# Designing a nanobody against a NUDIX hydrolase

The nanobody covers a mixed surface on a NUDIX hydrolase from Streptomycetaceae. The target's strands present histidine, tyrosine, isoleucine and arginine side chains, a helical stretch supplies glutamates, and loops add tryptophan, proline and further charges. Every structure here is computed, and every verdict on binding comes from a prediction rather than a measurement.

Target sequence: MGQDQQPALTSPERESTVSTEEDTTPEIIRLTADVVCARDGAVLLIERGWPPHKGRLALPGGHVDPGETSRTAAARELLEETGVHVDPDDLTLIGIYDTPDRDPRGRYVTAAYLVSVPADTTAQAQDDAAAICWKPLHDTGHLAFDHSEIVAAAQGRHNAPF

Starting nanobody: EVQLVESGGGLVQPGGSLRLSCVGSGRGFNTAPLGWYRQAPGQEPEFLARIFEDGGTTYADSVKGRFTISRDLAKSTVYLQMDYLKPEDTAVYYCNADLSGTVRDAWGQGTQVTVSS

This is the structural model for those sequences.
Amino acid sequence: MGQDQQPALTSPERESTVSTEEDTTPEIIRLTADVVCARDGAVLLIERGWPPHKGRLALPGGHVDPGETSRTAAARELLEETGVHVDPDDLTLIGIYDTPDRDPRGRYVTAAYLVSVPADTTAQAQDDAAAICWKPLHDTGHLAFDHSEIVAAAQGRHNAPF
Amino acid sequence: EVQLVESGGGLVQPGGSLRLSCVGSGRGFNTAPLGWYRQAPGQEPEFLARIFEDGGTTYADSVKGRFTISRDLAKSTVYLQMDYLKPEDTAVYYCNADLSGTVRDAWGQGTQVTVSS
Repeated sequence: MGQDQQPALTSPERESTVSTEEDTTPEIIRLTADVVCARDGAVLLIERGWPPHKGRLALPGGHVDPGETSRTAAARELLEETGVHVDPDDLTLIGIYDTPDRDPRGRYVTAAYLVSVPADTTAQAQDDAAAICWKPLHDTGHLAFDHSEIVAAAQGRHNAPF
Repeated sequence: EVQLVESGGGLVQPGGSLRLSCVGSGRGFNTAPLGWYRQAPGQEPEFLARIFEDGGTTYADSVKGRFTISRDLAKSTVYLQMDYLKPEDTAVYYCNADLSGTVRDAWGQGTQVTVSS
């Protein structure tokens, strides 16, 4: 059973064992959106309940749906995951985060947004009993994925008007 | 409310093969990225493979070339073909549906795979 599984197949599916040489096929990149939702100098974070990074805090966010902009997806995911409603037009783009191995589950690029919400804003986990908390922007600990970099960028880019 | 049920685990000798199945139901199963994870006793869970709606796949380095993820949309089923099995592949294997990037995943109850002579 060992290396006899080396494909000798000529069909495209059967010969999908990929040469490790110069694959020129364009890489499929999937887009997500994440939100730094700031309230009175704190950021809204969600504890991940499952791998990867189980137990670490992460920004609200998720996949950009077909036909959706990343800005709209950011607002939608914030609402769906935390109950916090924002107008997408109030979101400010922080940047695009595209390090190839930032998510071990696949090639993901995220558009990161910043929004400020009123001091009396409340948030509540939606499904899965994930813990939600507000952490000071400068003291979030080591977040999941590259989210610490995103929060740091939000803090540095908005320290005057924010 | 996606529900996932794994099957096909069992005892297999080193070098053997096994095919796991995961039957899904509920809104979002057919459009969500689907994946397989495993956890050995006393170890952290490990990502193994993911298949996307468009058929694209990603594998962890530890299983690349030995494991193959695939799906059958008509049967609402995702598969993990495992070849050249080793004792270190012994674990509970879990099926996953990624309904949202941060907190909304669905998980099965797991199926035991034991690789032993």

Numbering runs sequentially along each chain, not by an antibody scheme. Substitutions are always in the binder, whose variable loops are CDR1, CDR2 and CDR3. Each trial is made from, and compared with, the best design so far, called the baseline.

1. Tryptophan in place of Asp54 in CDR2, with methionine in place of Arg104 in CDR3, is predicted to diminish binding. The old residues form salt bridges with target Arg30 and Glu80, respectively. The tryptophan instead rests against target Ile28, while the methionine only grazes target Asp127. The binder shifts and its Glu53 takes over the pairing with target Arg30, apparently without making up the loss. The baseline stands.

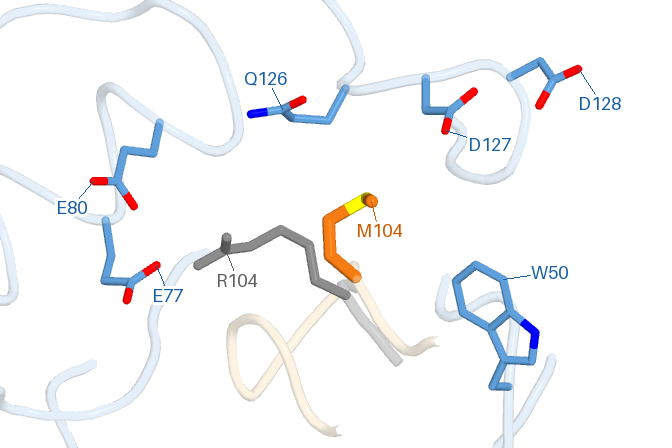
Methionine in place of Arg104 is shown with target Glu77, Glu80 and Asp127, with the old side chain gray, the new one orange and target residues blue. These views use one predicted model apiece and draw its polar contacts as dashes; the text follows the consensus of the predictions, so the two can differ.

2. With proline in place of Asp98 and aspartate in place of Thr102, both in CDR3, predicted binding is greatly reduced. In the baseline, Asp98 hydrogen-bonds to target His63 and pairs with target Arg105, while Thr102 lies against target Ile46 and hydrogen-bonds to target Arg48, Leu59 and Gly61. The variant cannot be placed reliably, so its contacts are unknown, and either substitution could be responsible.

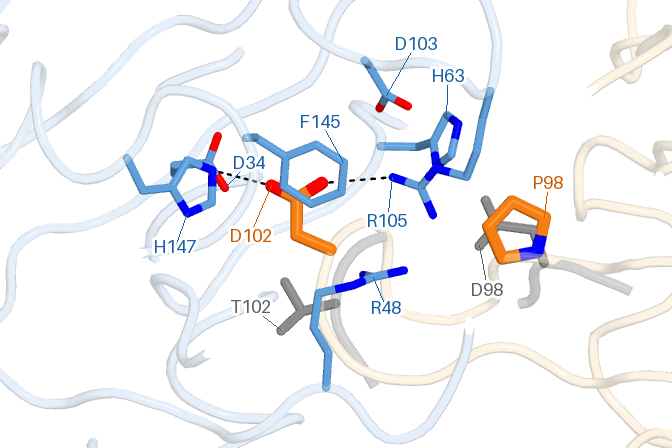
Proline in place of Asp98 and aspartate in place of Thr102 appear with target Arg48, His63 and Arg105.

3. Alanine in place of Thr58 in CDR2 and glutamine in place of Asp98 are predicted to be severely damaging. Thr58 normally sits against target Arg105 and Gly106. No dependable pose emerges, but alanine offers that loop less surface, and glutamine lacks the charge that attracts the arginine.

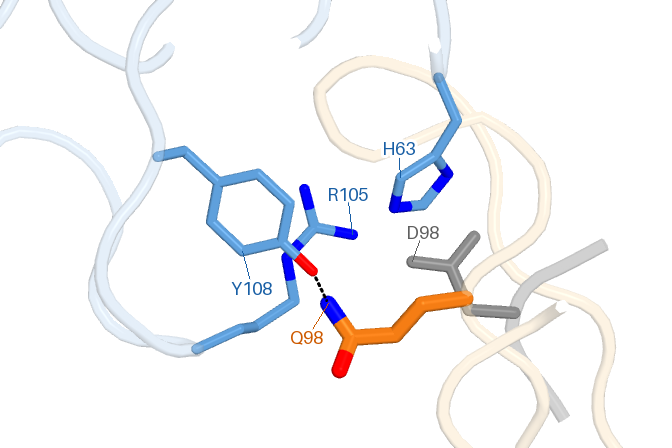
Glutamine in place of Asp98 is drawn with target His63, Arg105 and Tyr108.

4. Given glutamate in place of Asp98 and lysine in place of Val103 in CDR3, the modelled interaction gets weaker. Glutamate keeps the charge but carries it farther from the backbone. Lysine puts a long, charged chain where valine nestles against target Ile46, Glu81 and Ala130. Either may fit poorly, though the variant's pose is too uncertain to tell.

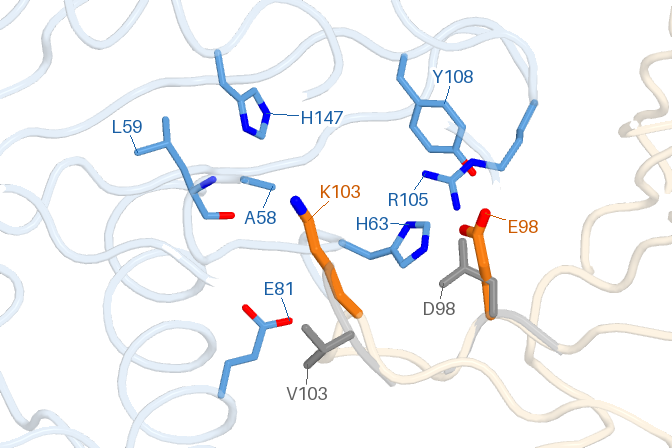
Glutamate in place of Asp98 and lysine in place of Val103 are laid onto the baseline's pose, with target His63, Glu81 and Arg105.

5. Isoleucine in place of Thr58, with alanine in place of Thr102, is predicted to diminish binding sharply. Alanine lacks the hydroxyl that Thr102 offers to the backbone of target Leu59 and Gly61, and isoleucine adds bulk at a position facing target Arg105. Without a trustworthy pose, these remain possible explanations only.

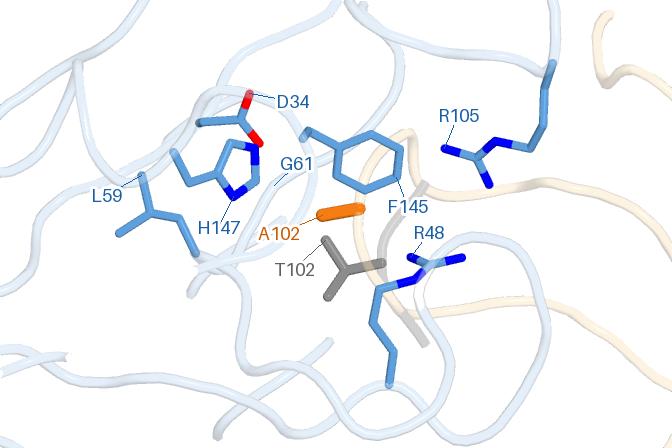
Alanine in place of Thr102 is shown with target Arg48, Leu59 and Gly61.

6. Aspartate in place of Thr58 and alanine in place of Asp98 are predicted to be highly damaging. Both original residues contact target Arg105, and the variant finds no convincing placement. An acid at position 58 seems unable to stand in for the one at 98. The starting design remains the baseline.

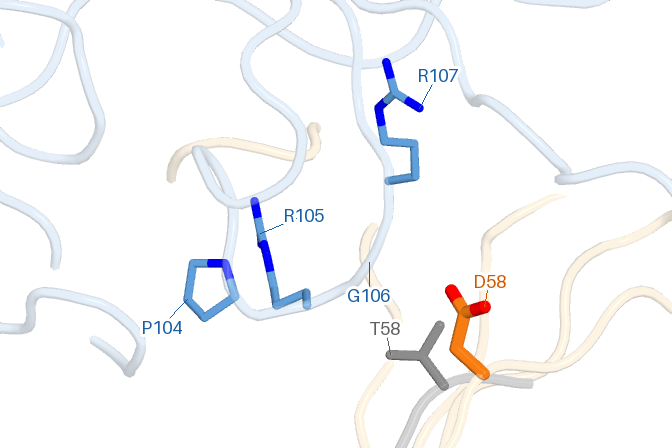
Aspartate in place of Thr58 appears with target Pro104, Arg105 and Gly106.

7. Lysine in place of Glu53 in CDR2, with asparagine in place of Gly101 in CDR3, is predicted to boost binding. Glycine offers only a backbone hydrogen bond to target Arg48. Asparagine fits against target Thr32, His63 and Tyr108 and hydrogen-bonds to target His63 and Arg105. The pose shifts, bringing binder Pro33 against target His63 and binder Pro45 against target Trp50. Position 53 has no steady contact before or after, so asparagine is the likelier contributor, although it is not tested alone. Both substitutions enter the baseline.

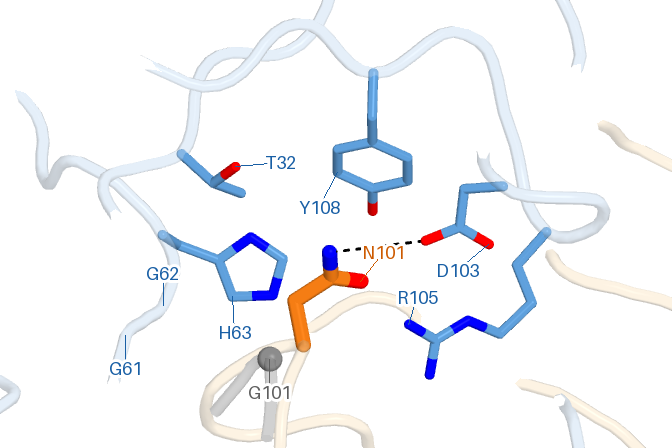
Asparagine in place of Gly101 is drawn with target Thr32, His63, Arg105 and Tyr108.

8. With valine in place of Leu99 in CDR3 and serine in place of Asn101, predicted binding is reduced. Valine loses leucine's faint contact with target His63. Serine touches target Gly62 but gives up asparagine's hydrogen bonds, and binder Arg104 loses its salt bridges to target Glu77 and Glu80. The loop appears less well seated, and neither change is kept.

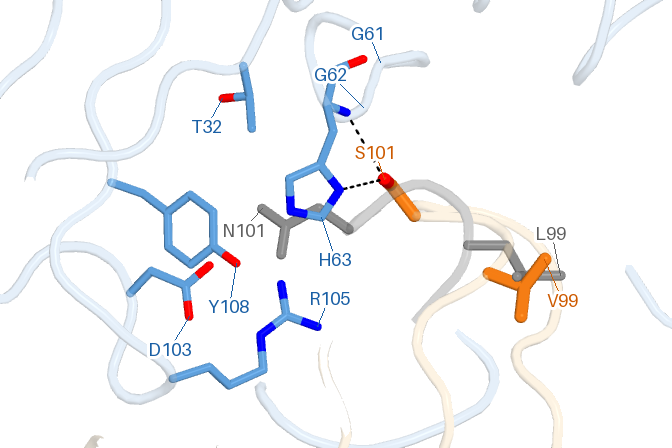
Valine in place of Leu99 and serine in place of Asn101 are shown with target Gly62, His63 and Arg105.

9. Glutamine in place of Phe52 in CDR2 and threonine in place of Asp98 make the modelled interaction much weaker. The phenylalanine ring lies against target Arg30 and Tyr108; glutamine still reaches both, but trades packing for a hydrogen bond at the tyrosine. Threonine merely brushes target His63 and Arg105, where aspartate makes a backbone hydrogen bond and a salt bridge. Both losses may matter.

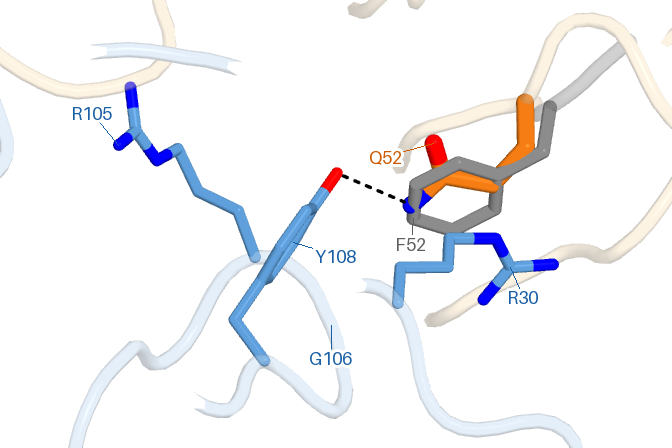
Glutamine in place of Phe52 appears with target Arg30 and Tyr108.

10. Glycine in place of Asn101 and asparagine in place of Val103 are predicted to be advantageous. The restored glycine makes only glancing contacts. Asn103 leaves valine's site at target Ile46 and Glu81 to lie along target Arg48 and hydrogen-bond to the backbone of target Glu47 and Gly49. Binder Ser100 gains hydrogen bonds to target His63 and Glu77. These gains seem to outweigh the losses, which include binder Asp98's salt bridge. Both substitutions carry forward.

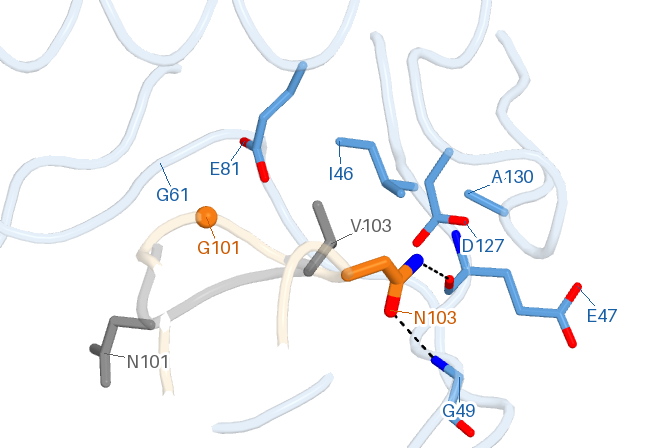
Glycine in place of Asn101 and asparagine in place of Val103 are drawn with target Glu47, Gly49 and Glu81, the old binder laid onto the new pose.

11. With aspartate in place of Ser100 and arginine in place of Gly101, the modelled interaction gets weaker. Arginine reaches farther than glycine, forming salt bridges with target Asp34 and Asp103, but it also approaches target Arg102 and Arg105. Aspartate surrenders serine's hydrogen bonds and sits near target Glu77, Glu80 and Glu81. Repulsion between like charges plausibly outweighs the new pairings, and the baseline holds.

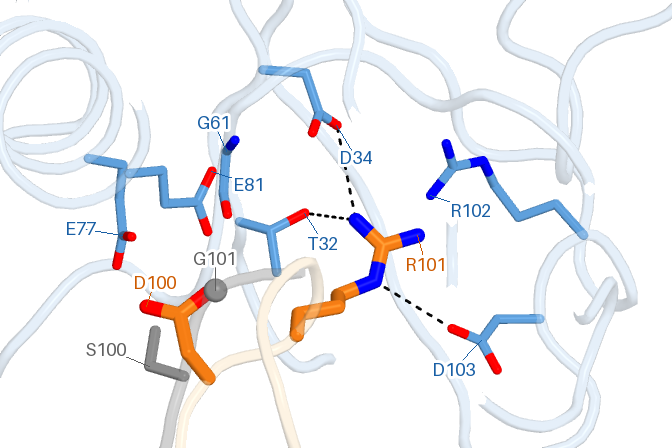
Aspartate in place of Ser100 and arginine in place of Gly101 appear with target Asp34, Glu77, Glu81 and Asp103.

12. With valine in place of Thr102 and asparagine in place of Arg104, predicted binding is improved. Valine shares threonine's branched shape and keeps both the contact with target Ile46 and the backbone hydrogen bond to target Glu81, so the hydroxyl appears dispensable here. Asparagine makes no lasting contact, giving up salt bridges to target Glu77 and Glu80 but removing a positive charge near target Arg76. The contacts do not clearly explain the gain. Both substitutions join the baseline.

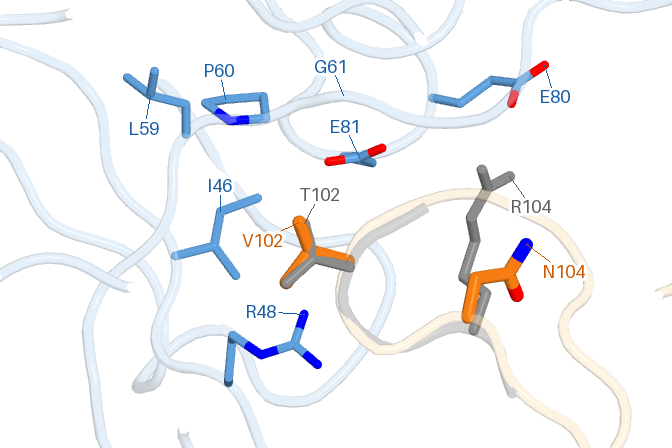
Valine in place of Thr102 and asparagine in place of Arg104 are shown with target Ile46, Glu80 and Glu81.

13. Serine in place of Val102 and alanine in place of Asn103 are predicted to diminish binding greatly. Serine gains hydrogen bonds to the backbone of target Leu59 and Gly61 but loses valine's packing. Alanine only skims the surface and cannot make asparagine's bonds to target Glu47 and Gly49. The new polar contacts apparently do not compensate for shrinking both side chains.

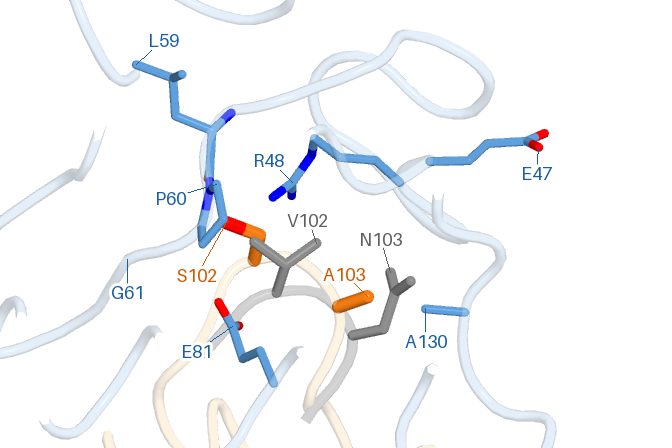
Serine in place of Val102 and alanine in place of Asn103 are drawn with target Glu47, Leu59, Gly61 and Glu81.

14. Isoleucine in place of Arg50 in CDR2, with methionine in place of Asn103, is predicted to be damaging. Isoleucine still touches target Arg105 and removes a like charge beside it, but loses the hydrogen bond to target Tyr108. Methionine lies against target Arg48, Gly49 and Ala130 without asparagine's hydrogen bonds. Packing alone seems insufficient at one or both positions.

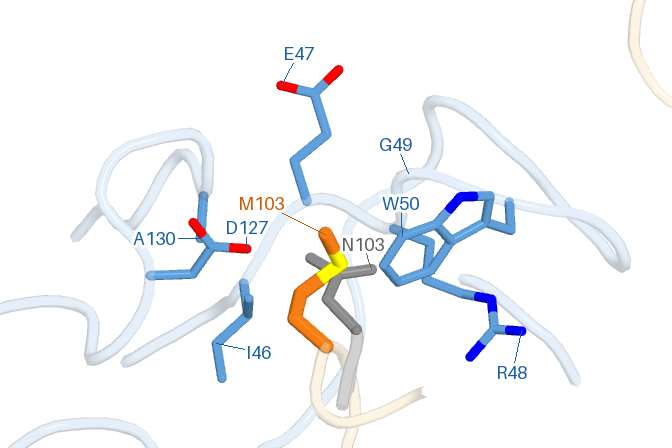
Methionine in place of Asn103 appears with target Arg48, Gly49 and Ala130.

15. With lysine in place of Arg50 and threonine in place of Asn103, predicted binding is sharply reduced. Lysine keeps the hydrogen bond to target Tyr108 and the like charge near target Arg105, but no longer rests against that arginine. Threonine contacts target Ala130 instead of bonding to target Glu47 and Gly49. Either loss could account for the drop.

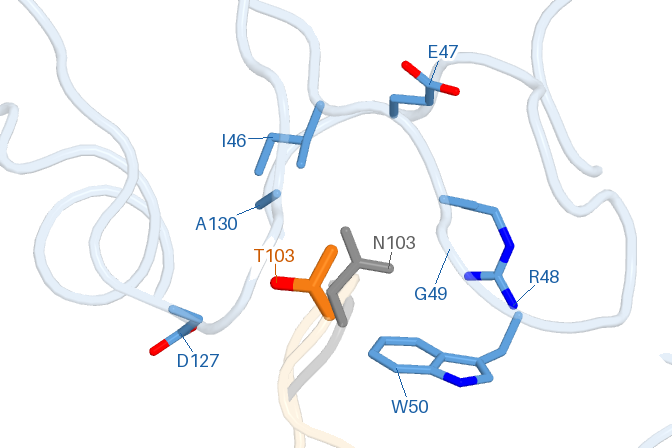
Threonine in place of Asn103 is shown with target Glu47, Gly49 and Ala130.

The best design is the baseline from trial 12, carrying Lys53, Val102, Asn103 and Asn104, with position 101 back at glycine. Its interface is modelled with confidence, and its predicted binding is far stronger than the starting nanobody's.

Final nanobody: EVQLVESGGGLVQPGGSLRLSCVGSGRGFNTAPLGWYRQAPGQEPEFLARIFKDGGTTYADSVKGRFTISRDLAKSTVYLQMDYLKPEDTAVYYCNADLSGVNNDAWGQGTQVTVSS

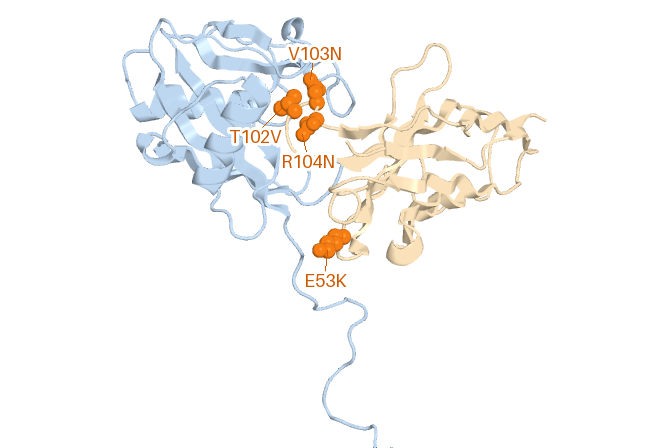
The whole final complex shows the target in pale blue, the binder in pale orange and side chains that differ from the start as orange spheres.

Against this target, the predictions favor a CDR3 with aspartate at 98 against target His63, serine at 100 bonding to target His63 and Glu77, a small branched residue at 102 against target Ile46, and asparagine at 103 bonding to the backbone around target Arg48. Glycine at 101 suits that arrangement. In CDR2 they favor Arg50 and aromatic Phe52 at target Tyr108, acidic Asp54 at target Arg30, and Thr58 against target Arg105. Binder Pro33 adds packing at target His63, while framework Tyr37, Pro45, Phe47 and Trp107 cover target Trp50, Pro51 and Arg105, though none of these is varied.

Because substitutions come in pairs, individual preferences remain inferences. With that caution, the predictions favor avoiding any replacement of Asp98, an acid at 100 beside the target's glutamates, the loss of branching at 102, and side chains at 103 that give up the hydrogen bonds to the target's backbone.